The target was a BlaI/MecI/CopY family transcriptional regulator from an Omnitrophica bacterium: MDRGAVLARRASKIPTELELEILKILWRDGKSTVRHVRDELALTRDLAHTTVITTMKVMIEKGYLERSKEEKKFLYSPTLPREEVEGKVVGDVVGRVFDGSPLALMLNILDQAEIQKSDLDNLREYIEQKSQEVGE

The starting binder was an antibody Fv, with heavy and light chains each numbered sequentially: VH: DVKLVESGGGLVKLGGSLKLSCAASGFTFDESGMSWVRQTPEKRLELVATIRPHGGVTYHPDTMKGRFTISRDNAKNTLYLQMSSLKSEDTALYYCARYDVEDGKLKFYWGQGTTLTVSS VL: DVVMTQTPLSLPVSLGDPASISCRSSQSRFSSNGNRVVHWYLQKPGQSPKLLIYKTSDRASGVPDKFSGSGSGTDFTLKISRVEAEDQGVYFCSQLSQNDLTFGGGTKLEIK

Structure prediction before any mutation:
Amino acid sequence: MDRGAVLARRASKIPTELELEILKILWRDGKSTVRHVRDELALTRDLAHTTVITTMKVMIEKGYLERSKEEKKFLYSPTLPREEVEGKVVGDVVGRVFDGSPLALMLNILDQAEIQKSDLDNLREYIEQKSQEVGE
Amino acid sequence: DVKLVESGGGLVKLGGSLKLSCAASGFTFDESGMSWVRQTPEKRLELVATIRPHGGVTYHPDTMKGRFTISRDNAKNTLYLQMSSLKSEDTALYYCARYDVEDGKLKFYWGQGTTLTVSS
Amino acid sequence: DVVMTQTPLSLPVSLGDPASISCRSSQSRFSSNGNRVVHWYLQKPGQSPKLLIYKTSDRASGVPDKFSGSGSGTDFTLKISRVEAEDQGVYFCSQLSQNDLTFGGGTKLEIK
């Protein structure tokens, strides 16, 4: 079996880095033209014009985007809310890197991140609330 | 040519409110992103707020949230900044800025600014 | 979020000499930094800021080729090949990160 073909078959259903950046623009700005997305990406990344168009076409085929026609323009919008995509990305990382353990991911983040005490206090409160709900 | 003319600045007491305006001409206003940027007396530049061409999406840095609101009237080619709960650190020169990308080139034009002074 | 640090804060230069200004962005361990860009502005005395360089190395319209930008990752540089009196002012770098536009603290360039 070709190793390239094996990697292609194992490709995740999560968006690529560029696809996520495109989704972030559309979640922020609402449905938009290809031109708008391209122009926004140019402010943060140096990308060829044709790369953006090609990527958005692939995103329609993958089901991440849908297209509509309004006032003689094609407008693109995400098919999934941001939270759902975020959950899929987290699930993929937990499964592939942390052997299916969400706790391992959380501990890794706590050990390595510069976390403010206020954030830790908020997290402690949230954990206590969830612990009480489970105990019921 | 692009022209941005800010107005509405002045002297305001602590805790007061003020609304800035920016009259825009020389470009397609409803297709351009717009921002308010301020320059403190120490000459530091700080983003205050950004609004997208479609008018429904705004951005405020965490330090400005809850006190300042950007808005636009595309029919009047006018950008606004509503400011409330003003503090002495809000004393600055406030610039209206056109934020846009045309043909892959960034356009970031600034007006001459309007001065806000917050007094105790 | 992103913090932009410029060095030097003050840059006295002899007429005709080259000048170089550095801009460094902060990063979170969890931030993506691939293919990031920096924009440069010049504020001449008594004037509003004006775009000089965008996307790290592209000159804005009407900007002479003595200005050049470079860098990648977190470290960016603006170079002026020969400083003239009209180049005096405060130079700012900036970076768009997600929805936030962050400016460096500025570098004041003066002819000594």
């Amino acid at each position: 079996m070709d190793r390239g073909a094996v990697l292609a078959r194992r490709a995740s259903k999560i968006p690529t880095e560029l696809e996520l950046e495109i989704l972030k623009i559309l979640w922020r700005d609402g449905k938009s033209t290809v031109r708008h997305v391209r122009d926004e990406l140019a402010l943060t990344r140096d990308l060829a014009h044709t790369t953006v168009i090609t990527t958005m076409k692939v995103m329609i085929e993958k089901g991440y985007l849908e297209r509509s026609k309004e006032e003689k323009k094609f407008l693109y919008s995400p098919t999934l809310p941001r939270e759902e995509v975020e959950g899929k990305v987290v699930g993929d990382v937990v499964g592939r890197v942390f052997d299916g353990s969400p706790l391992a991911l959380m501990l890794n983040i706590l050990d390595q991140a510069e976390i403010q005490k206020s954030d830790l206090d908020n997290l402690r409160e949230y954990i206590e609330q969830k612990s009480q709900e489970v105990g019921e | 040519d692009v022209k941005l003319v800010e107005s509405g600045g002045g002297l305001v007491k602590l805790g007061g409110s003020l609304k800035l305006s920016c009259a825009a001409s020389g470009f397609t206003f409803d297709e351009s992103g717009m921002s308010w940027v301020r320059q403190t007396p120490e000459k530091r530049l700080e983003l205050v707020a950004t609004i997208r061409p479609h008018g429904g999406v705004t951005y405020h840095p965490d330090t400005m949230k809850g006190r300042f609101t950007i808005s636009r009237d595309n029919a009047k080619n006018t950008l606004y900044l509503q400011m409330s709960s003003l503090k002495s650190e809000d004393t600055a020169l406030y610039y209206c800025a056109r934020y846009d990308v045309e043909d892959g080139k960034l356009k970031f034009y600034w007006g001459q600014g309007t001065t806000l002074t917050v007094s105790s | 979020d992103v913090v932009m640090t410029q060095t030097p804060l003050s840059l006295p230069v002899s007429l005709g000499d080259p000048a170089s200004i550095s801009c460094r962005s902060s990063q979170s361990r969890f931030s993506s930094n691939g293919n990031r860009v920096v924009h440069w502005y010049l504020q001449k005395p008594g004037q509003s800021p004006k775009l000089l360089i965008y996307k790290t190395s592209d000159r804005a319209s009407g900007v002479p080729d003595k200005f050049s930008g470079s860098g990648s990752g977190t470290d960016f540089t603006l170079k002026i090949s020969r400083v003239e009196a009209e180049d005096q002012g405060v130079y700012f770098c900036s970076q768009l990160s997600q929805n936030d536009l962050t400016f460096g603290g500025g570098t004041k360039l003066e002819i000594k």

Every structure and binding outcome here was computed from models of the complex, not measured.

## Mutant 1

Consider light Val37→Ile, which worsened predicted binding. The valine, in CDR-L1, had rested against target Thr44. Isoleucine is just one carbon larger, yet the mutant could not be placed reliably on the target, so we have no new contacts to tell us why.

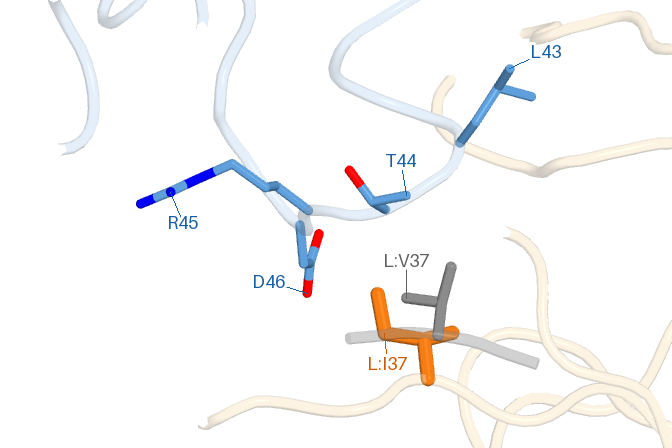
Light Val37→Ile beside target Leu43 through Asp46, with the old side chain gray, the new orange and target residues blue. Dashes in these pictures mark polar contacts in a single prediction; the text goes by what most predictions agree on, which may be fewer bonds.

## Mutant 2

Heavy Tyr99→Glu with light Asn35→Lys was classed as reducing predicted affinity. The tyrosine had hydrogen-bonded to target Glu40 and leaned on Leu43, while the asparagine only grazed target Thr44 through Asp46. No dependable pose emerged. Each edit may have brought like charges together, glutamate near target Glu40 and lysine near target Arg45.

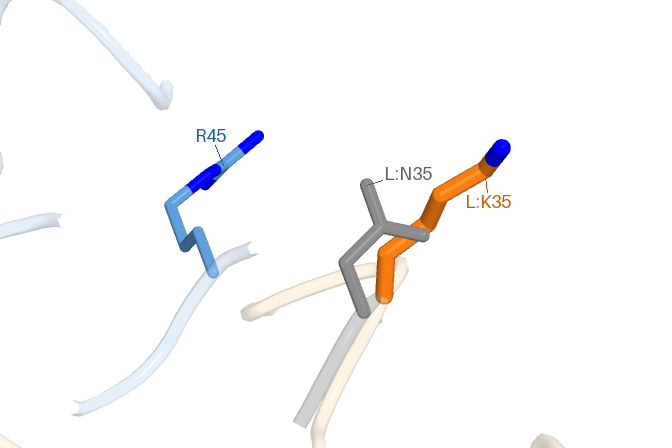
Light Asn35→Lys beside target Arg45.

## Mutant 3

The binder bearing light Asn99→Asp was predicted to stick about as well as the running best, still the starting design. In CDR-L3, a hydrogen bond to target Arg28 became a salt bridge. Perhaps the cost of taking water away from the new charge offset the attraction. The edit was not kept.

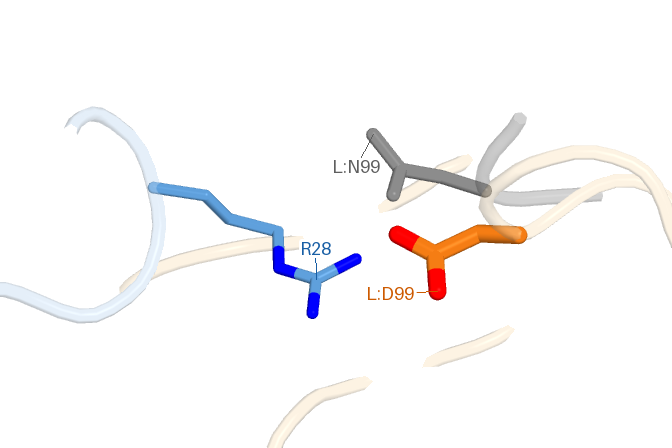
Light Asn99→Asp beside target Arg28.

## Mutant 4

When heavy Arg52→Gln and light Asn35→Glu were applied, computed binding went down. The arginine, in CDR-H2, had lain against target Arg28 despite their shared charge, and formed salt bridges with target Asp29 and Glu40. Neutral glutamine cannot make those bridges, which may have mattered, but the pose was uncertain and either edit could have been responsible.

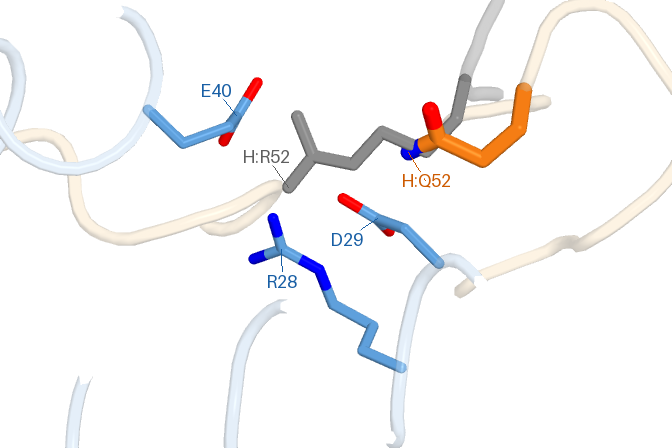
Heavy Arg52→Gln, laid onto the earlier pose, near target Arg28, Asp29 and Glu40.

## Mutant 5

With light Arg29→Glu and light Arg36→Asn, predicted recognition of the target was roughly intact. Light Arg29 had hydrogen-bonded to target Gln112, and light Arg36 had brushed target Thr44. Neither replacement held a lasting contact. The binder shifted, gaining a salt bridge from heavy Asp30 to target Lys73 and losing that from heavy Arg52 to target Glu40. The trade apparently balanced, and the starting design stayed.

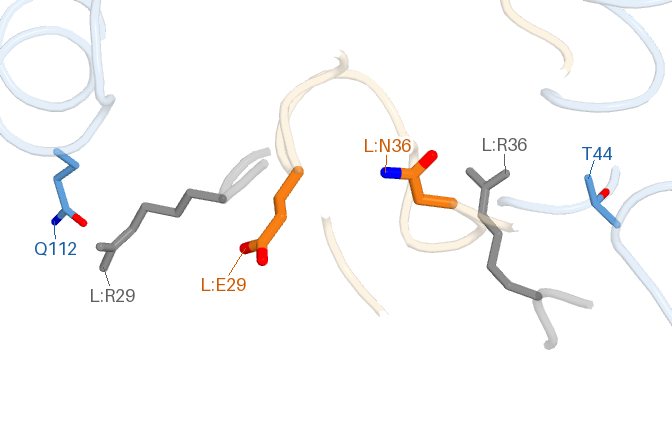
Light Arg29→Glu and Arg36→Asn with target Thr44 and Gln112.

## Mutant 6

The heavy Tyr99→His mutant was a weaker predicted binder than the running best. Tyrosine had reached from CDR-H3 to target Glu40 and Leu43, whereas histidine gave no convincing complex. Its smaller, more polar ring may have been a poorer neighbor for the leucine.

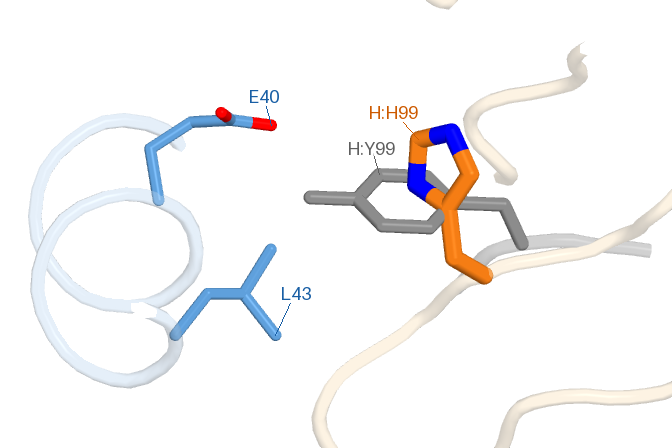
Heavy Tyr99→His beside target Glu40 and Leu43.

## Mutant 7

Now consider heavy Val101→His with light Leu96→Ala, which worsened modeled binding. The valine had touched target Asp39 and Leu43, and the leucine target Leu43 and Thr44. The mutant's placement was unresolved, but both edits plausibly thinned the hydrophobic cover around target Leu43.

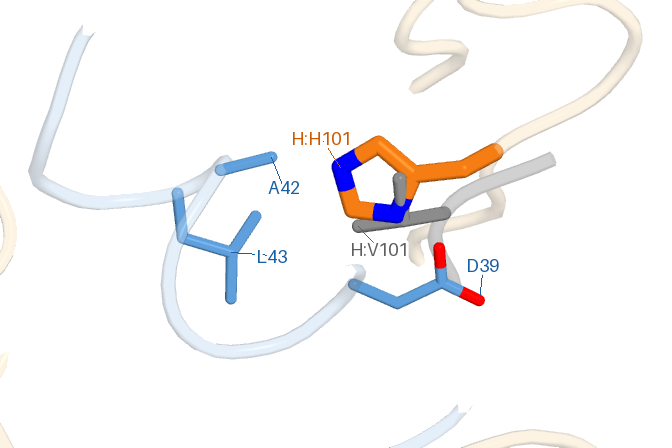
Heavy Val101→His beside target Asp39, Ala42 and Leu43.

## Mutant 8

Heavy Tyr99→Phe with light Asn99→Asp was classed as greatly enhancing predicted affinity. Phenylalanine gave up the hydrogen bond to target Glu40 but stayed against Leu43, and aspartate formed a salt bridge with target Arg28. Elsewhere, light Ser32 gained a backbone hydrogen bond to target Glu17.

Remember that the aspartate alone had changed little. That points to the phenylalanine, by itself or in concert with the aspartate. Perhaps this site preferred a wholly nonpolar ring. Both edits entered the running best.

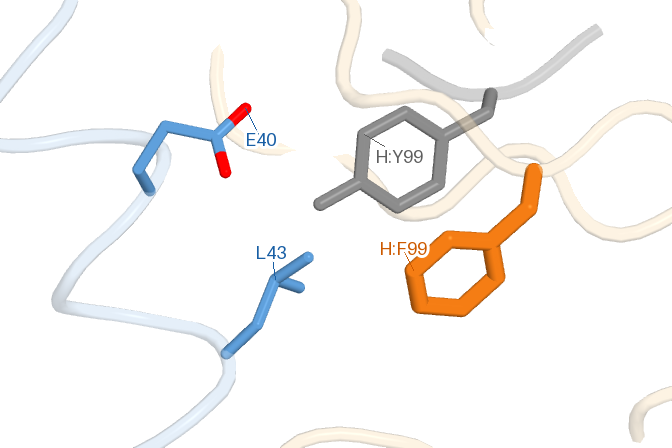
Heavy Tyr99→Phe beside target Glu40 and Leu43.

## Mutant 9

The binder bearing heavy Arg52→Tyr was predicted to stick better than the running best, and replaced it. The salt bridge to target Glu40 went, as did the contact between heavy Phe99 and target Leu43, but tyrosine lay against target Arg28 without repelling it. Glutamine had also removed the charge, in a pair that fared worse, so the broad ring may have mattered too.

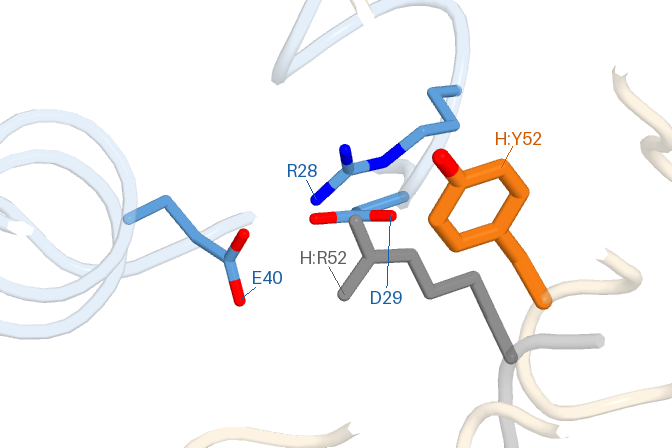
Heavy Arg52→Tyr beside target Arg28, Asp29 and Glu40.

## Mutant 10

When light Ser32→Pro and light Asn35→Tyr were applied, predicted binding fell sharply. Serine had hydrogen-bonded to target Glu17 and Arg45, and proline, with neither a hydroxyl nor a backbone NH, held on to neither. Tyrosine preserved the asparagine's backbone bond to target Asp46 but lost its hydrogen bond and packing with target Arg45. Dismantling this polar network was the likely cost.

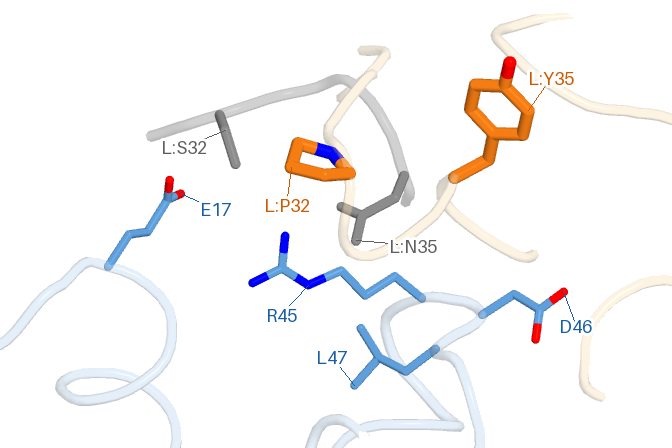
Light Ser32→Pro and Asn35→Tyr with target Glu17, Arg45 and Asp46.

## Mutant 11

With heavy Gly104→Pro and light Asn35→Glu, modeled recognition was far poorer. The glycine's backbone had hydrogen-bonded to target Asp39, and the asparagine had engaged target Arg45 and Asp46. Proline may have distorted CDR-H3, but no trustworthy pose was found, and we cannot separate the two edits.

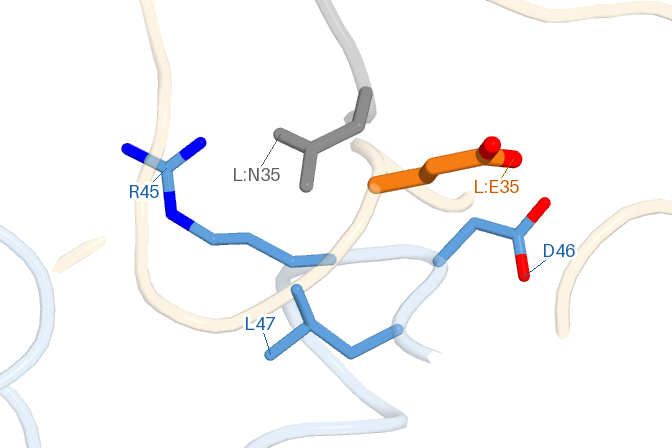
Light Asn35→Glu, laid onto the earlier pose, near target Arg45, Asp46 and Leu47.

## Mutant 12

The mutant with heavy Glu31→Asp and heavy Gly55→Ile was a stronger predicted binder than the running best. Heavy position 31 made no persistent contact before or after. Neither had the glycine, but isoleucine reached from CDR-H2 onto target Asp29 and Gly30. That added packing offers a plausible explanation, though neither edit was tried alone. Both were carried forward.

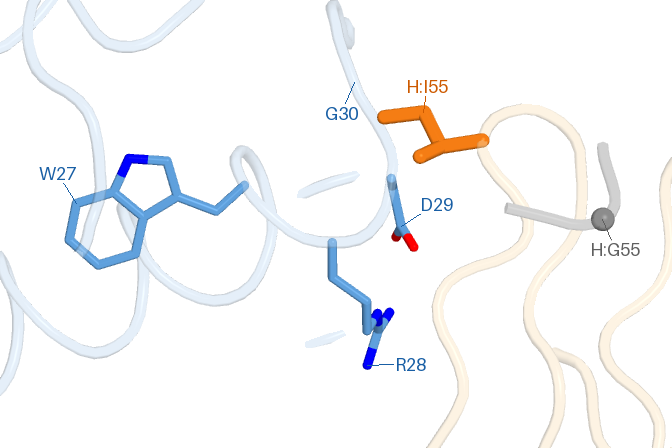
Heavy Gly55→Ile near target Trp27 through Gly30, with the old binder laid onto the new pose.

## Mutant 13

Consider next heavy Val101→Ala with light Val37→Phe, which left predicted binding about level. Alanine still touched target Asp39 but no longer Glu40 or Leu43. Phenylalanine met target Thr44 and Arg45 without the valine's backbone bond to Thr44. The binder shifted, and new contacts, including light Arg29 with target Gln112, may have compensated. Neither edit was kept.

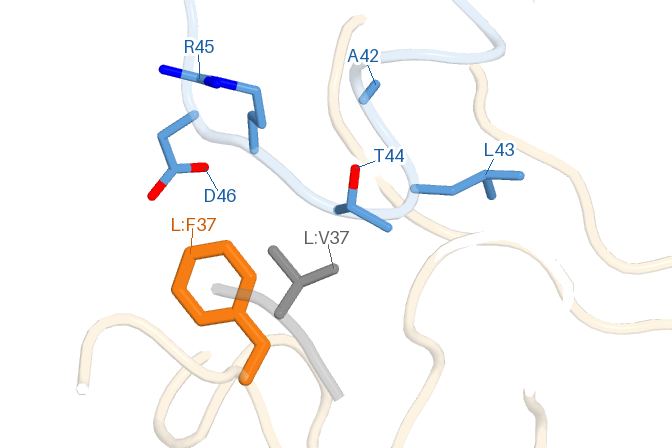
Light Val37→Phe beside target Ala42 through Asp46.

## Mutant 14

Heavy Tyr52→Phe with light Val37→Phe was classed as reducing computed affinity. The heavy-chain ring still rested on target Arg28, and the light-chain ring spanned target Leu43 through Asp46. However, CDR-L1 lost backbone hydrogen bonds to target Glu17, Thr44 and Asp46. Extra bulk may have displaced that loop, although the missing tyrosine hydroxyl could also have contributed.

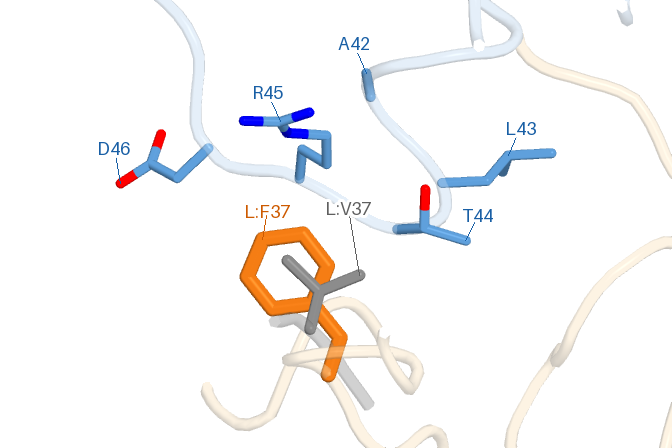
Light Val37→Phe with target Ala42 through Asp46.

## Mutant 15

The binder bearing light Asp99→Tyr was expected to stick far worse than the running best. Tyrosine lay against target Lys24 and Arg28 and hydrogen-bonded to the lysine's backbone, but the salt bridge to Arg28 vanished. So did CDR-L1 hydrogen bonds to target Glu17 and Asp46. Since neutral asparagine had once done about as well as aspartate, size probably mattered alongside charge.

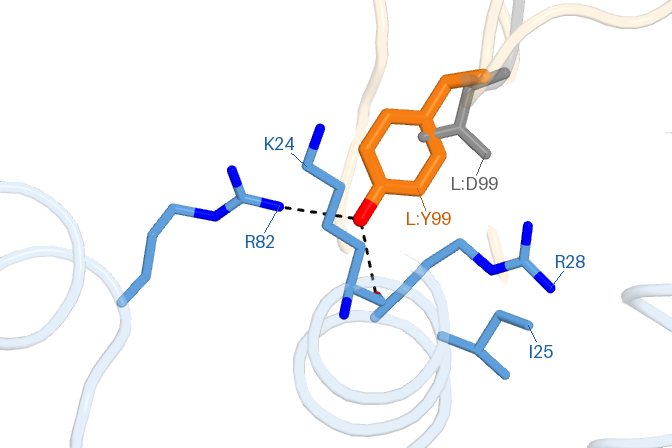
Light Asp99→Tyr beside target Lys24, Ile25, Arg28 and Arg82.

## Mutant 16

When heavy Ile55→Gly and light Val37→Trp were applied, modeled binding dropped steeply, and no credible pose remained. Glycine removed the side chain that had met target Asp29 and Gly30, while tryptophan may have crowded the valine's place along target Leu43 through Asp46. Either could have driven the loss.

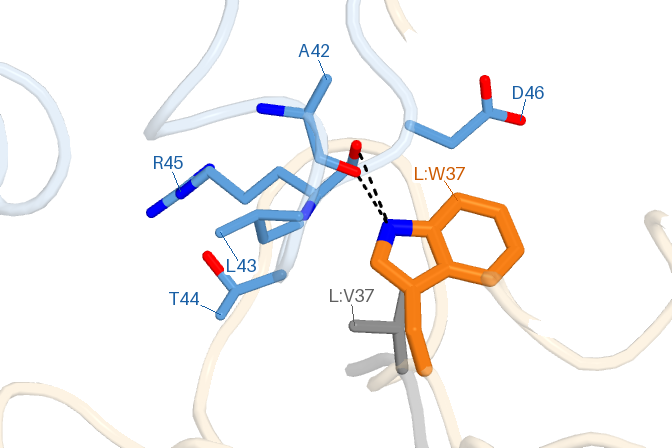
Light Val37→Trp beside target Ala42 through Asp46.

## Mutant 17

With heavy Tyr52→Arg and heavy Ile55→Gly, predicted recognition was far poorer. Arginine again put a positive charge against target Arg28, and glycine gave up the packing on target Asp29 and Gly30. This double reversal supported the value of the CDR-H2 pair without telling us each residue's share.

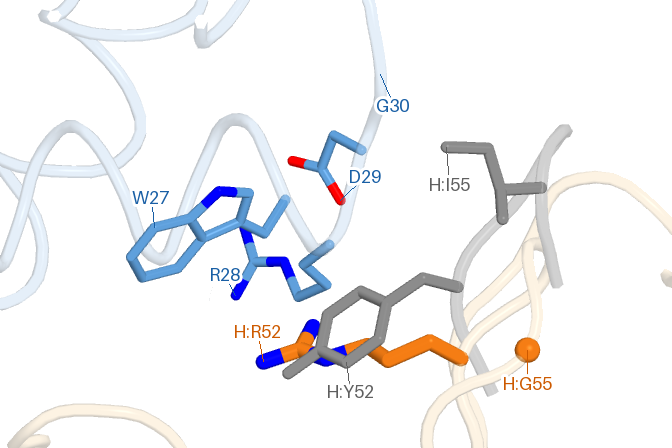
Heavy Tyr52→Arg and Ile55→Gly beside target Trp27 through Gly30.

## What this target wanted

The overall best was mutant 12: VH: DVKLVESGGGLVKLGGSLKLSCAASGFTFDDSGMSWVRQTPEKRLELVATIYPHIGVTYHPDTMKGRFTISRDNAKNTLYLQMSSLKSEDTALYYCARFDVEDGKLKFYWGQGTTLTVSS VL: DVVMTQTPLSLPVSLGDPASISCRSSQSRFSSNGNRVVHWYLQKPGQSPKLLIYKTSDRASGVPDKFSGSGSGTDFTLKISRVEAEDQGVYFCSQLSQDDLTFGGGTKLEIK

It carried heavy Glu31→Asp, Arg52→Tyr, Gly55→Ile and Tyr99→Phe, plus light Asn99→Asp. Its predicted binding was far better than the starting design's, with moderate confidence in the modeled interface.

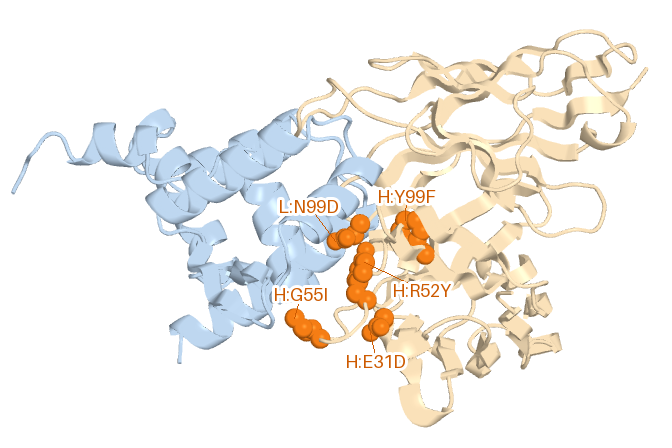
The whole final complex, with the target pale blue, the binder pale orange and side chains that differ from the start as orange spheres.

So what did the predictions favor? Around target Arg28, they favored an uncharged aromatic, tyrosine, at heavy 52 and a small acid at light 99, with isoleucine at heavy 55 covering target Asp29 and Gly30. Near target Leu43, they favored nonpolar side chains: heavy Val101, heavy Leu106 and light Val37 in contact, and phenylalanine at heavy 99, although it no longer touched the target steadily. Small polar residues, light Ser32 and Asn35, supplied hydrogen bonds to target Glu17 and Asp46, and the backbone of heavy Gly104 reached target Asp39.

The predictions argued against a positive charge at heavy 52, histidine at heavy 99 and a bulky ring at light 99, and no mutant that enlarged light 37 came out ahead. They also discouraged proline at light 32 or heavy 104, though that warning rested on paired edits alone.